Here is our target, a bacterial acyl-CoA thioesterase: MADRQLLHTAHIPVRWGDMDSYGHVNNTLYFQYLEEARVAWFETLGIDLEGAAEGPVVLQSLHTYLKPVVHPATVVVELYAGRLGTSSLVLEHRLHTLEDPQGTYGEGHCKLVWVRHAENRSTPVPDSIRAAIA

And here is the 92-residue minibinder we start from: SKLKENLEKAREEILSYVEKLGDEEIIKLAKKVLDDLEKIIKEVKDPEERLKKMQEALFGYFEEVEDYDPKGRLAYVMYKVSQKFNKYFVNN

Predicted structure:
Amino acid sequence: MADRQLLHTAHIPVRWGDMDSYGHVNNTLYFQYLEEARVAWFETLGIDLEGAAEGPVVLQSLHTYLKPVVHPATVVVELYAGRLGTSSLVLEHRLHTLEDPQGTYGEGHCKLVWVRHAENRSTPVPDSIRAAIA
Amino acid sequence: SKLKENLEKAREEILSYVEKLGDEEIIKLAKKVLDDLEKIIKEVKDPEERLKKMQEALFGYFEEVEDYDPKGRLAYVMYKVSQKFNKYFVNN
């Protein structure tokens, strides 16, 4: 079973300021790390989100907190292909650290849909994404 | 009571938006989705299970329409419904 396609691995240094008063990464910052990871993957495919007429919006994002990350650390986000629809893509993820690569600190998914807001419609997932997963 | 109030607010806003689009198929779908969400709220008592079932239903409808919606209008409506759902049933 290694049945999920690994799409991208992102490395995100944790800053001391990311810690909450209990000395662990603030739970809301994990979604920032996840966003950084998927944007980095899009960039490897030549997808420029800045000023684009159409682009992905998050329909749902879920992260399960399994083990707290503590500074100093480098968060490693593994992005895997989930369901690929006509206009939608599910990105699954596993989060660990360089310091503990065997540990799973979190996992979940992000459900994306491509839209063109000016026309009030969804649009197909970009061909470059479809080619990378197919 | 707060849950019932939030559902009524979401229903009003979603139907107002959808009716402006003037497409009867979209209006019918939105009403069906809203009725199913109300049923889940009525039948499922545990708040965490209820939220999960509502989110699964919303995404299920999105998946159902996206492959048969060549103009993308139904899928975009489902995205807007999800935004309103998040506004009233998930932290702001």

The site is a stretch of target strands, including V57, L59, Q60, R83, K111 and V113, bordered by loop residues G85 to S87 and H117. The binder faces it with its third and fourth helices and the loop between them. Every structure and outcome here is a model's prediction, and none has been measured.

The first trial is E12K/A75S, and following it, the binder is predicted to bind far more strongly. Position 12, in the first helix, makes no lasting target contact with either side chain. Position 75, in the fourth, only grazes target S87 and S122 before and after. The contacts don't explain the gain, but we keep both mutations.

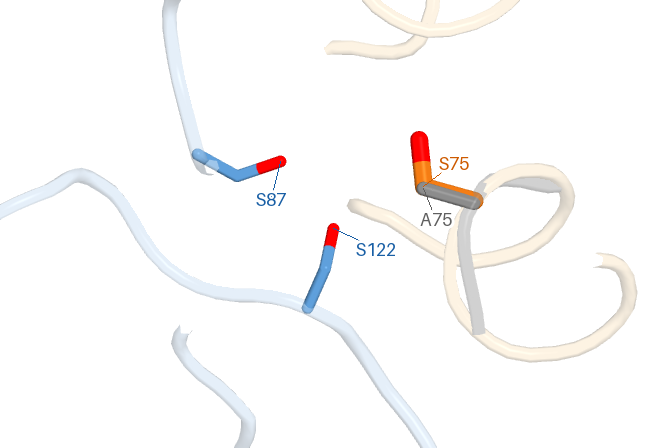
A75S beside target S87 and S122, with the old side chain gray, the new one orange and target residues blue. Here and below, any dashes link polar atoms that lie close in one sampled model; the discussion ignores those that don't recur across predictions.

Next comes Q55K/F62E, and the predicted verdict is strongly detrimental. In the third helix, binder Q55 lies against target Q60, and F62 rests on target L59, S88 and V113. The variant has no reliable docking. Putting a charge on that largely greasy patch is a plausible cause, though K55 may contribute.

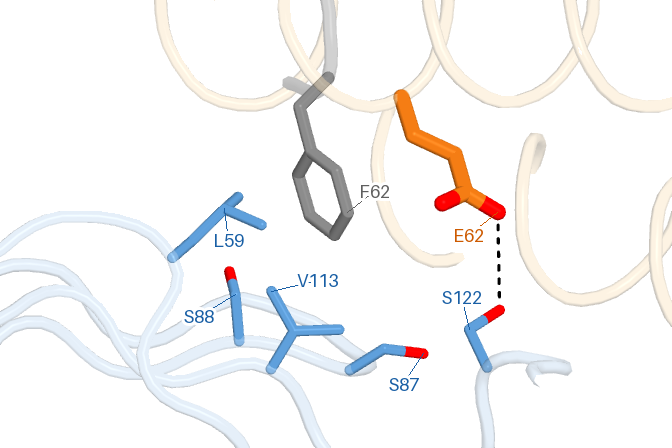
F62E with target L59, S88 and V113.

Now the binder is changed by Q55H alone, and predicted binding is impaired. Histidine keeps both the packing and the backbone hydrogen bond to target Q60, so the contacts offer no clear reason.

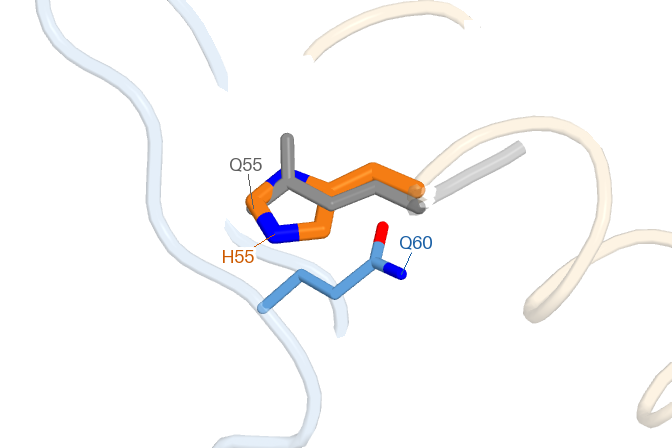
Q55H beside target Q60.

Bearing E63W/Y76V/Y79W, the binder is expected to bind far less strongly. Binder E63 forms a salt bridge with target R83. In the fourth helix, Y76 covers target V115, N120 and R121 and hydrogen-bonds to H117, while Y79 sits on V57, L59 and H117. Losing a charge and resizing two aromatics leaves no dependable pose, and we cannot apportion the blame.

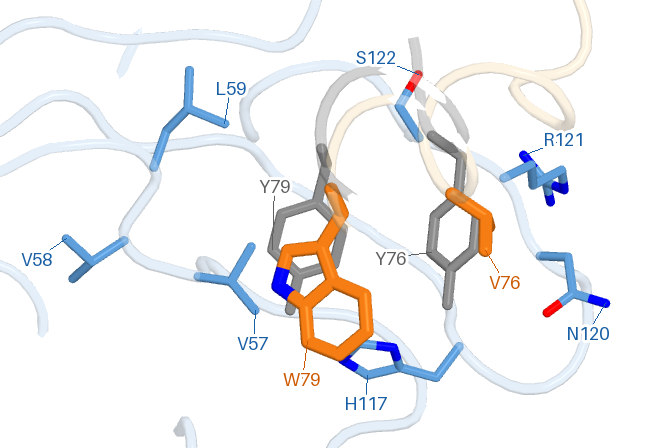
Y76V/Y79W overlaid on the earlier pose, near target V57, L59, H117 and R121.

The E66T/N86D variant is predicted to lose much of its affinity. Binder E66 pairs with target R83 and hydrogen-bonds to the backbone of T86, S87 and S88, plus both serine side chains. Threonine is probably too short to serve that network. Meanwhile, aspartate cannot donate the hydrogen bond that binder N86 likely gives the target's L59 backbone. Either could explain why the model cannot settle on a pose.

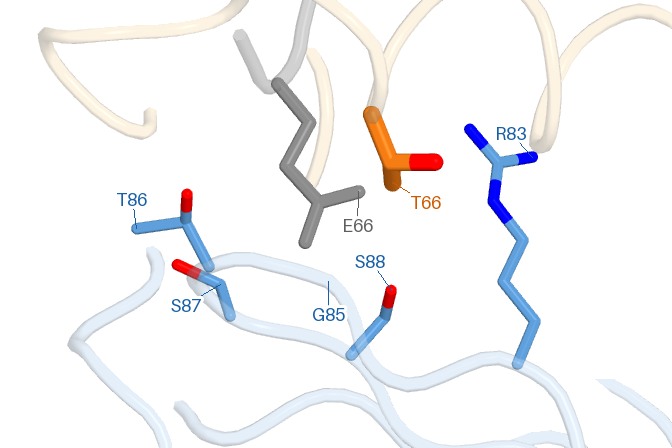
E66T with target R83 and G85 through S88.

Following L74F, predicted binding is about as strong as before. Neither side chain at this fourth-helix position steadily touches the target, so we stay with leucine.

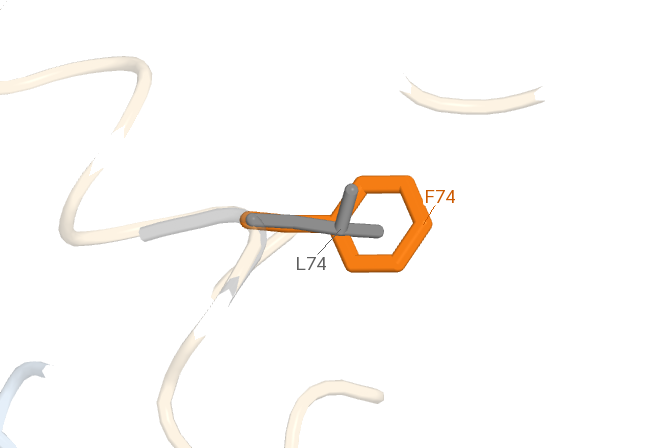
L74F, with no target residue close enough to draw.

For F62K/K71E, the computed verdict is severely detrimental. Binder K71, in the loop, only brushes target R121 and S122, whereas F62 has real packing to lose. A charge at 62, this time positive, again accompanies the loss of a credible pose, and again a second mutation clouds the inference.

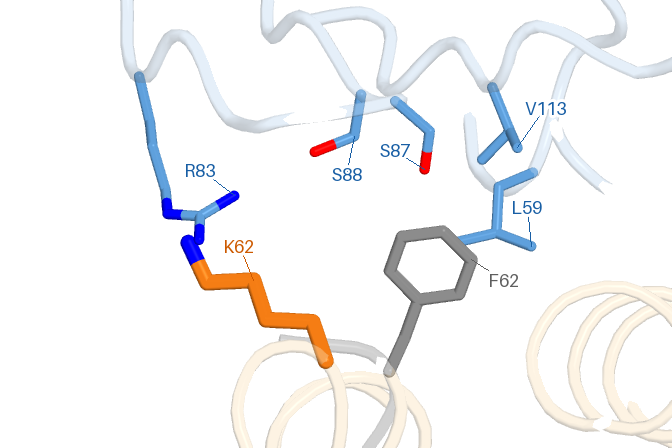
F62K overlaid on the earlier pose, near target L59, S88 and V113.

We change the binder by F59I/D67T/K71Q, and predicted binding is enhanced. At binder position 59, isoleucine keeps target L59 and K111 and trades V90 for Q60. T67 gives up a marginal contact with target R83, and Q71 remains peripheral. Nearby, binder F62 and E63 now reach target K111, the latter through a salt bridge, which may help. All three mutations go forward.

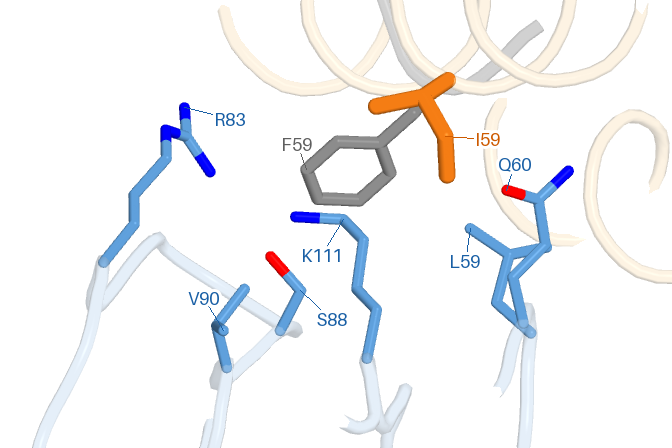
F59I with target L59, Q60, V90 and K111.

Bearing Q55H/I59F, the binder is modelled as binding much less strongly. H55 hydrogen-bonds to target Q60, and F59 lies on Q60, H109 and K111, but the whole pose shifts. Binder F62 leaves target S88 and V113, and E63 stops packing on R83. New contacts, including a salt bridge from binder E66 to target K111, apparently don't compensate.

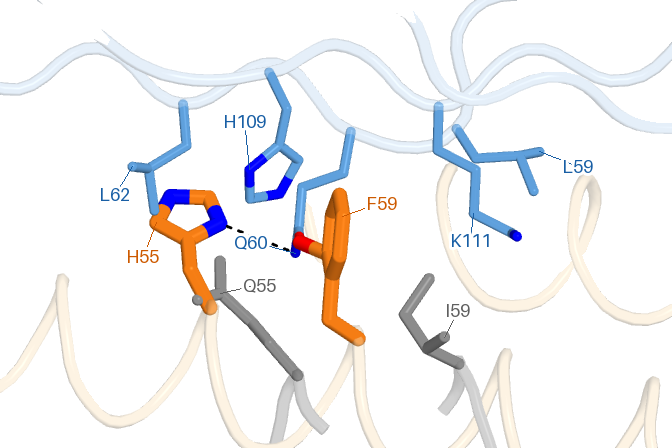
Q55H/I59F near target Q60, H109 and K111.

The I59F variant, on its own, is predicted to keep roughly the affinity of the best design so far. Phenylalanine returns to target L59, V90 and K111, and binder F62 and E63 lose K111. So neither isoleucine nor those K111 contacts seem essential, and the previous loss points to H55, alone or in combination. We retain I59.

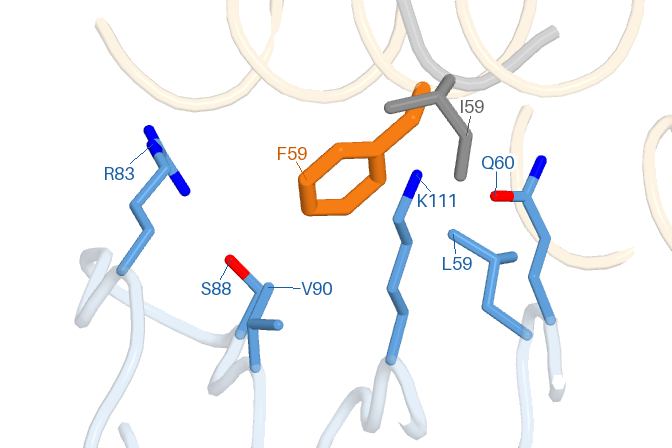
I59F with target L59, Q60, V90 and K111.

Following L58F/E63D, the binder is expected to bind more strongly. Binder L58, in the third helix, had no steady contact, but phenylalanine reaches target L59, which binder I59 now leaves. The shorter D63 keeps salt bridges to both target R83 and K111, and binder N86 regains its hydrogen bond to the L59 backbone. The new aromatic packing could be the benefit, though it is not isolated. We adopt both mutations.

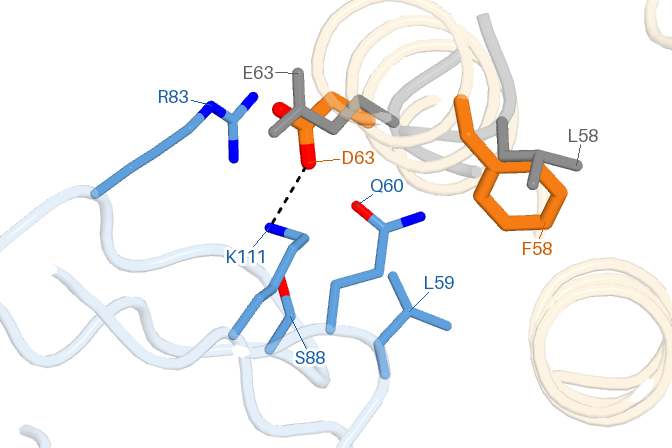
L58F/E63D with target L59, R83 and K111.

Take S82R/F85M, and the predicted verdict is heavily detrimental. In the fourth helix, binder S82 sits against target L59, and F85 against Q60. No convincing complex emerges. Arginine may be too bulky for the serine's space, or methionine may poorly replace the flat ring.

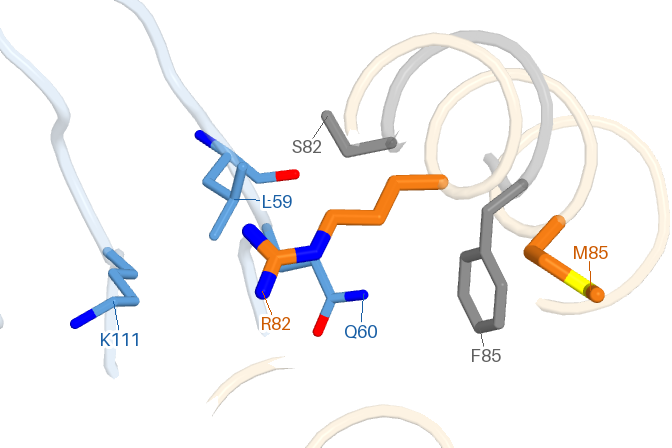
S82R/F85M overlaid on the earlier pose, near target L59 and Q60.

The binder is changed by F58S/F62N/N86D, and what follows is a large predicted impairment. Both rings covering target L59 become small polar groups, and the hydrogen bond donor at binder position 86 goes too. With so much removed at once, the uncertain docking implicates no single mutation.

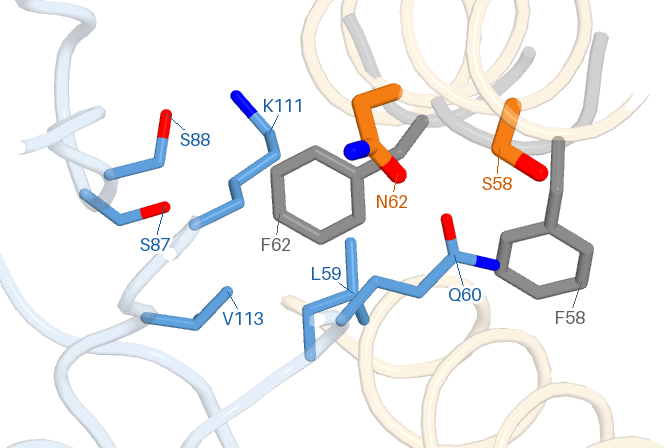
F58S/F62N overlaid on the earlier pose, near target L59, K111 and V113.

Bearing Q55N/F58P/E66M, the binder is predicted to bind far more weakly. Asparagine shortens the side chain lying on target Q60, and proline removes a ring from L59 while probably straining the third helix. Methionine has the length of E66 but no carboxylate for the target's T86 to S88 stretch. The model finds no trustworthy placement.

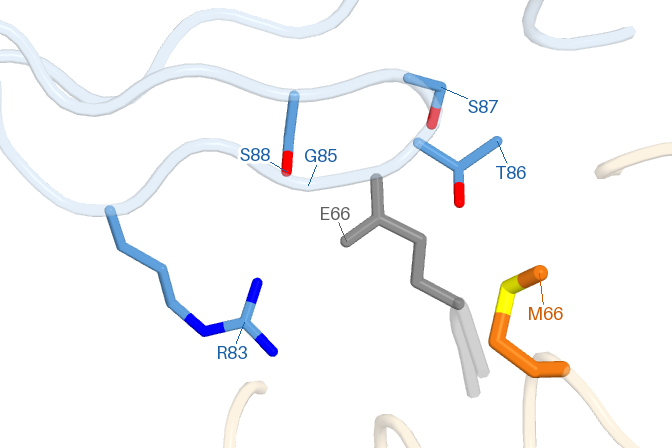
E66M overlaid on the earlier pose, near target R83 and G85 through S88.

The G72E variant is expected to lose a great deal of affinity. Binder G72, in the loop, hydrogen-bonds through its backbone to target S122, and this one mutation leaves the docking unresolved. Glycine probably permits a close approach, or a loop shape, that glutamate cannot.

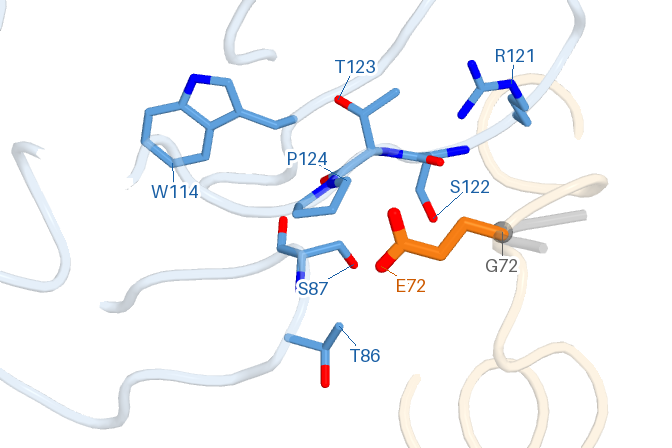
G72E overlaid on the earlier pose, near target S87, R121 and S122.

Following Y79V, the binder is predicted to bind more strongly. Tyrosine lies on target V57 and H117, while valine keeps V57 and picks up V113. Elsewhere, binder K52 and Q55 reach target L62, and K52 hydrogen-bonds to T64. A compact hydrophobic side chain may let the helices seat better on the strands. We keep V79.

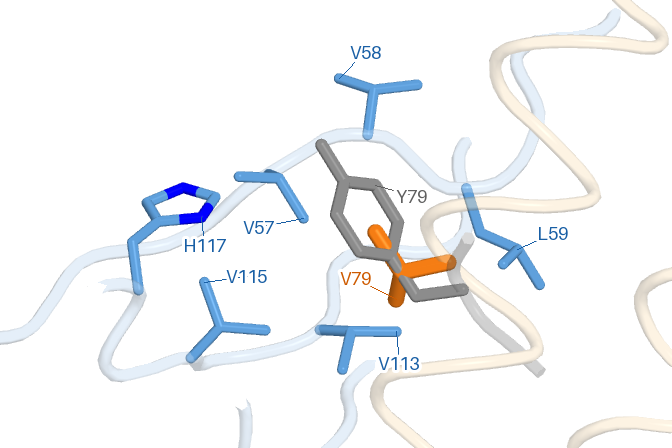
Y79V with target V57, V113 and H117.

For F62L, the computed verdict is sharply detrimental. Binder F62 spans target L59, S88, K111 and V113, and with leucine there is no reliable pose. Here position 62 is tested alone, and hydrophobicity is evidently not enough. The ring's breadth probably matters.

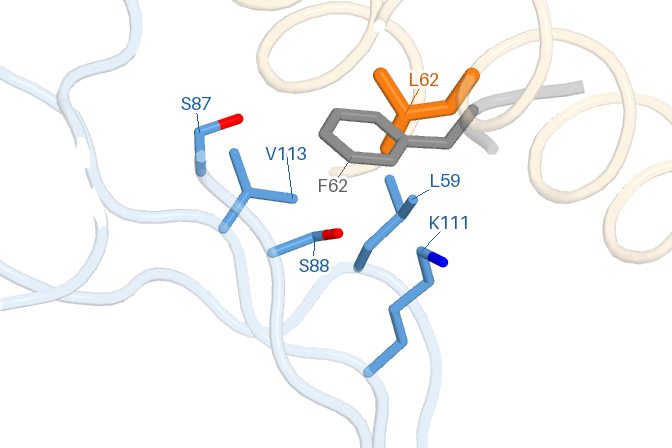
F62L with target L59, S88, K111 and V113.

That leaves the best design overall, carrying E12K/L58F/F59I/E63D/D67T/K71Q/A75S/Y79V. It has a confidently modelled interface and is predicted to bind far better than the start: SKLKENLEKARKEILSYVEKLGDEEIIKLAKKVLDDLEKIIKEVKDPEERLKKMQEAFIGYFDEVETYDPQGRLSYVMVKVSQKFNKYFVNN

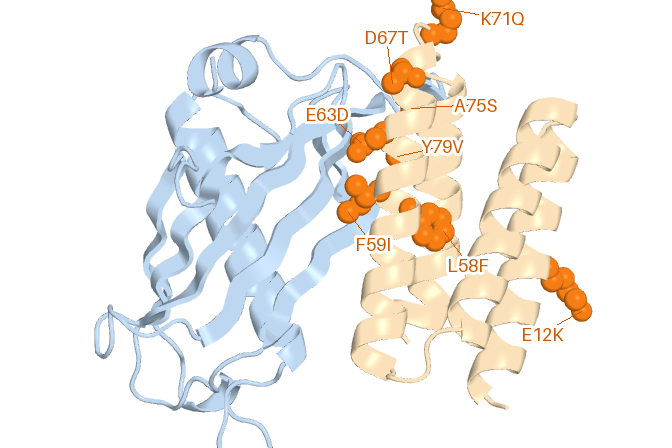
The final complex, with the target pale blue, the binder pale orange and side chains changed from the start as orange spheres.

So what does this target want? The predictions most clearly favor phenylalanine at binder position 62, over target L59 and V113, glycine at 72, against target S122, and compact valine at 79, on target V57 and V113. They also favor glutamine over histidine at 55, beside target Q60, while 59 accepts isoleucine or phenylalanine.

With less certainty, because these positions changed only in groups, they favor glutamate at 66 for the target's T86 to S88 stretch, an acid at 63 between target R83 and K111, and tyrosine at 76 by target H117. The same goes for F58, S82, F85 and N86 of the binder, gathered around target L59 and Q60. They argue against shrinking or charging position 62, crowding the loop at 72, and stripping the hydrogen-bonding groups from that polar network.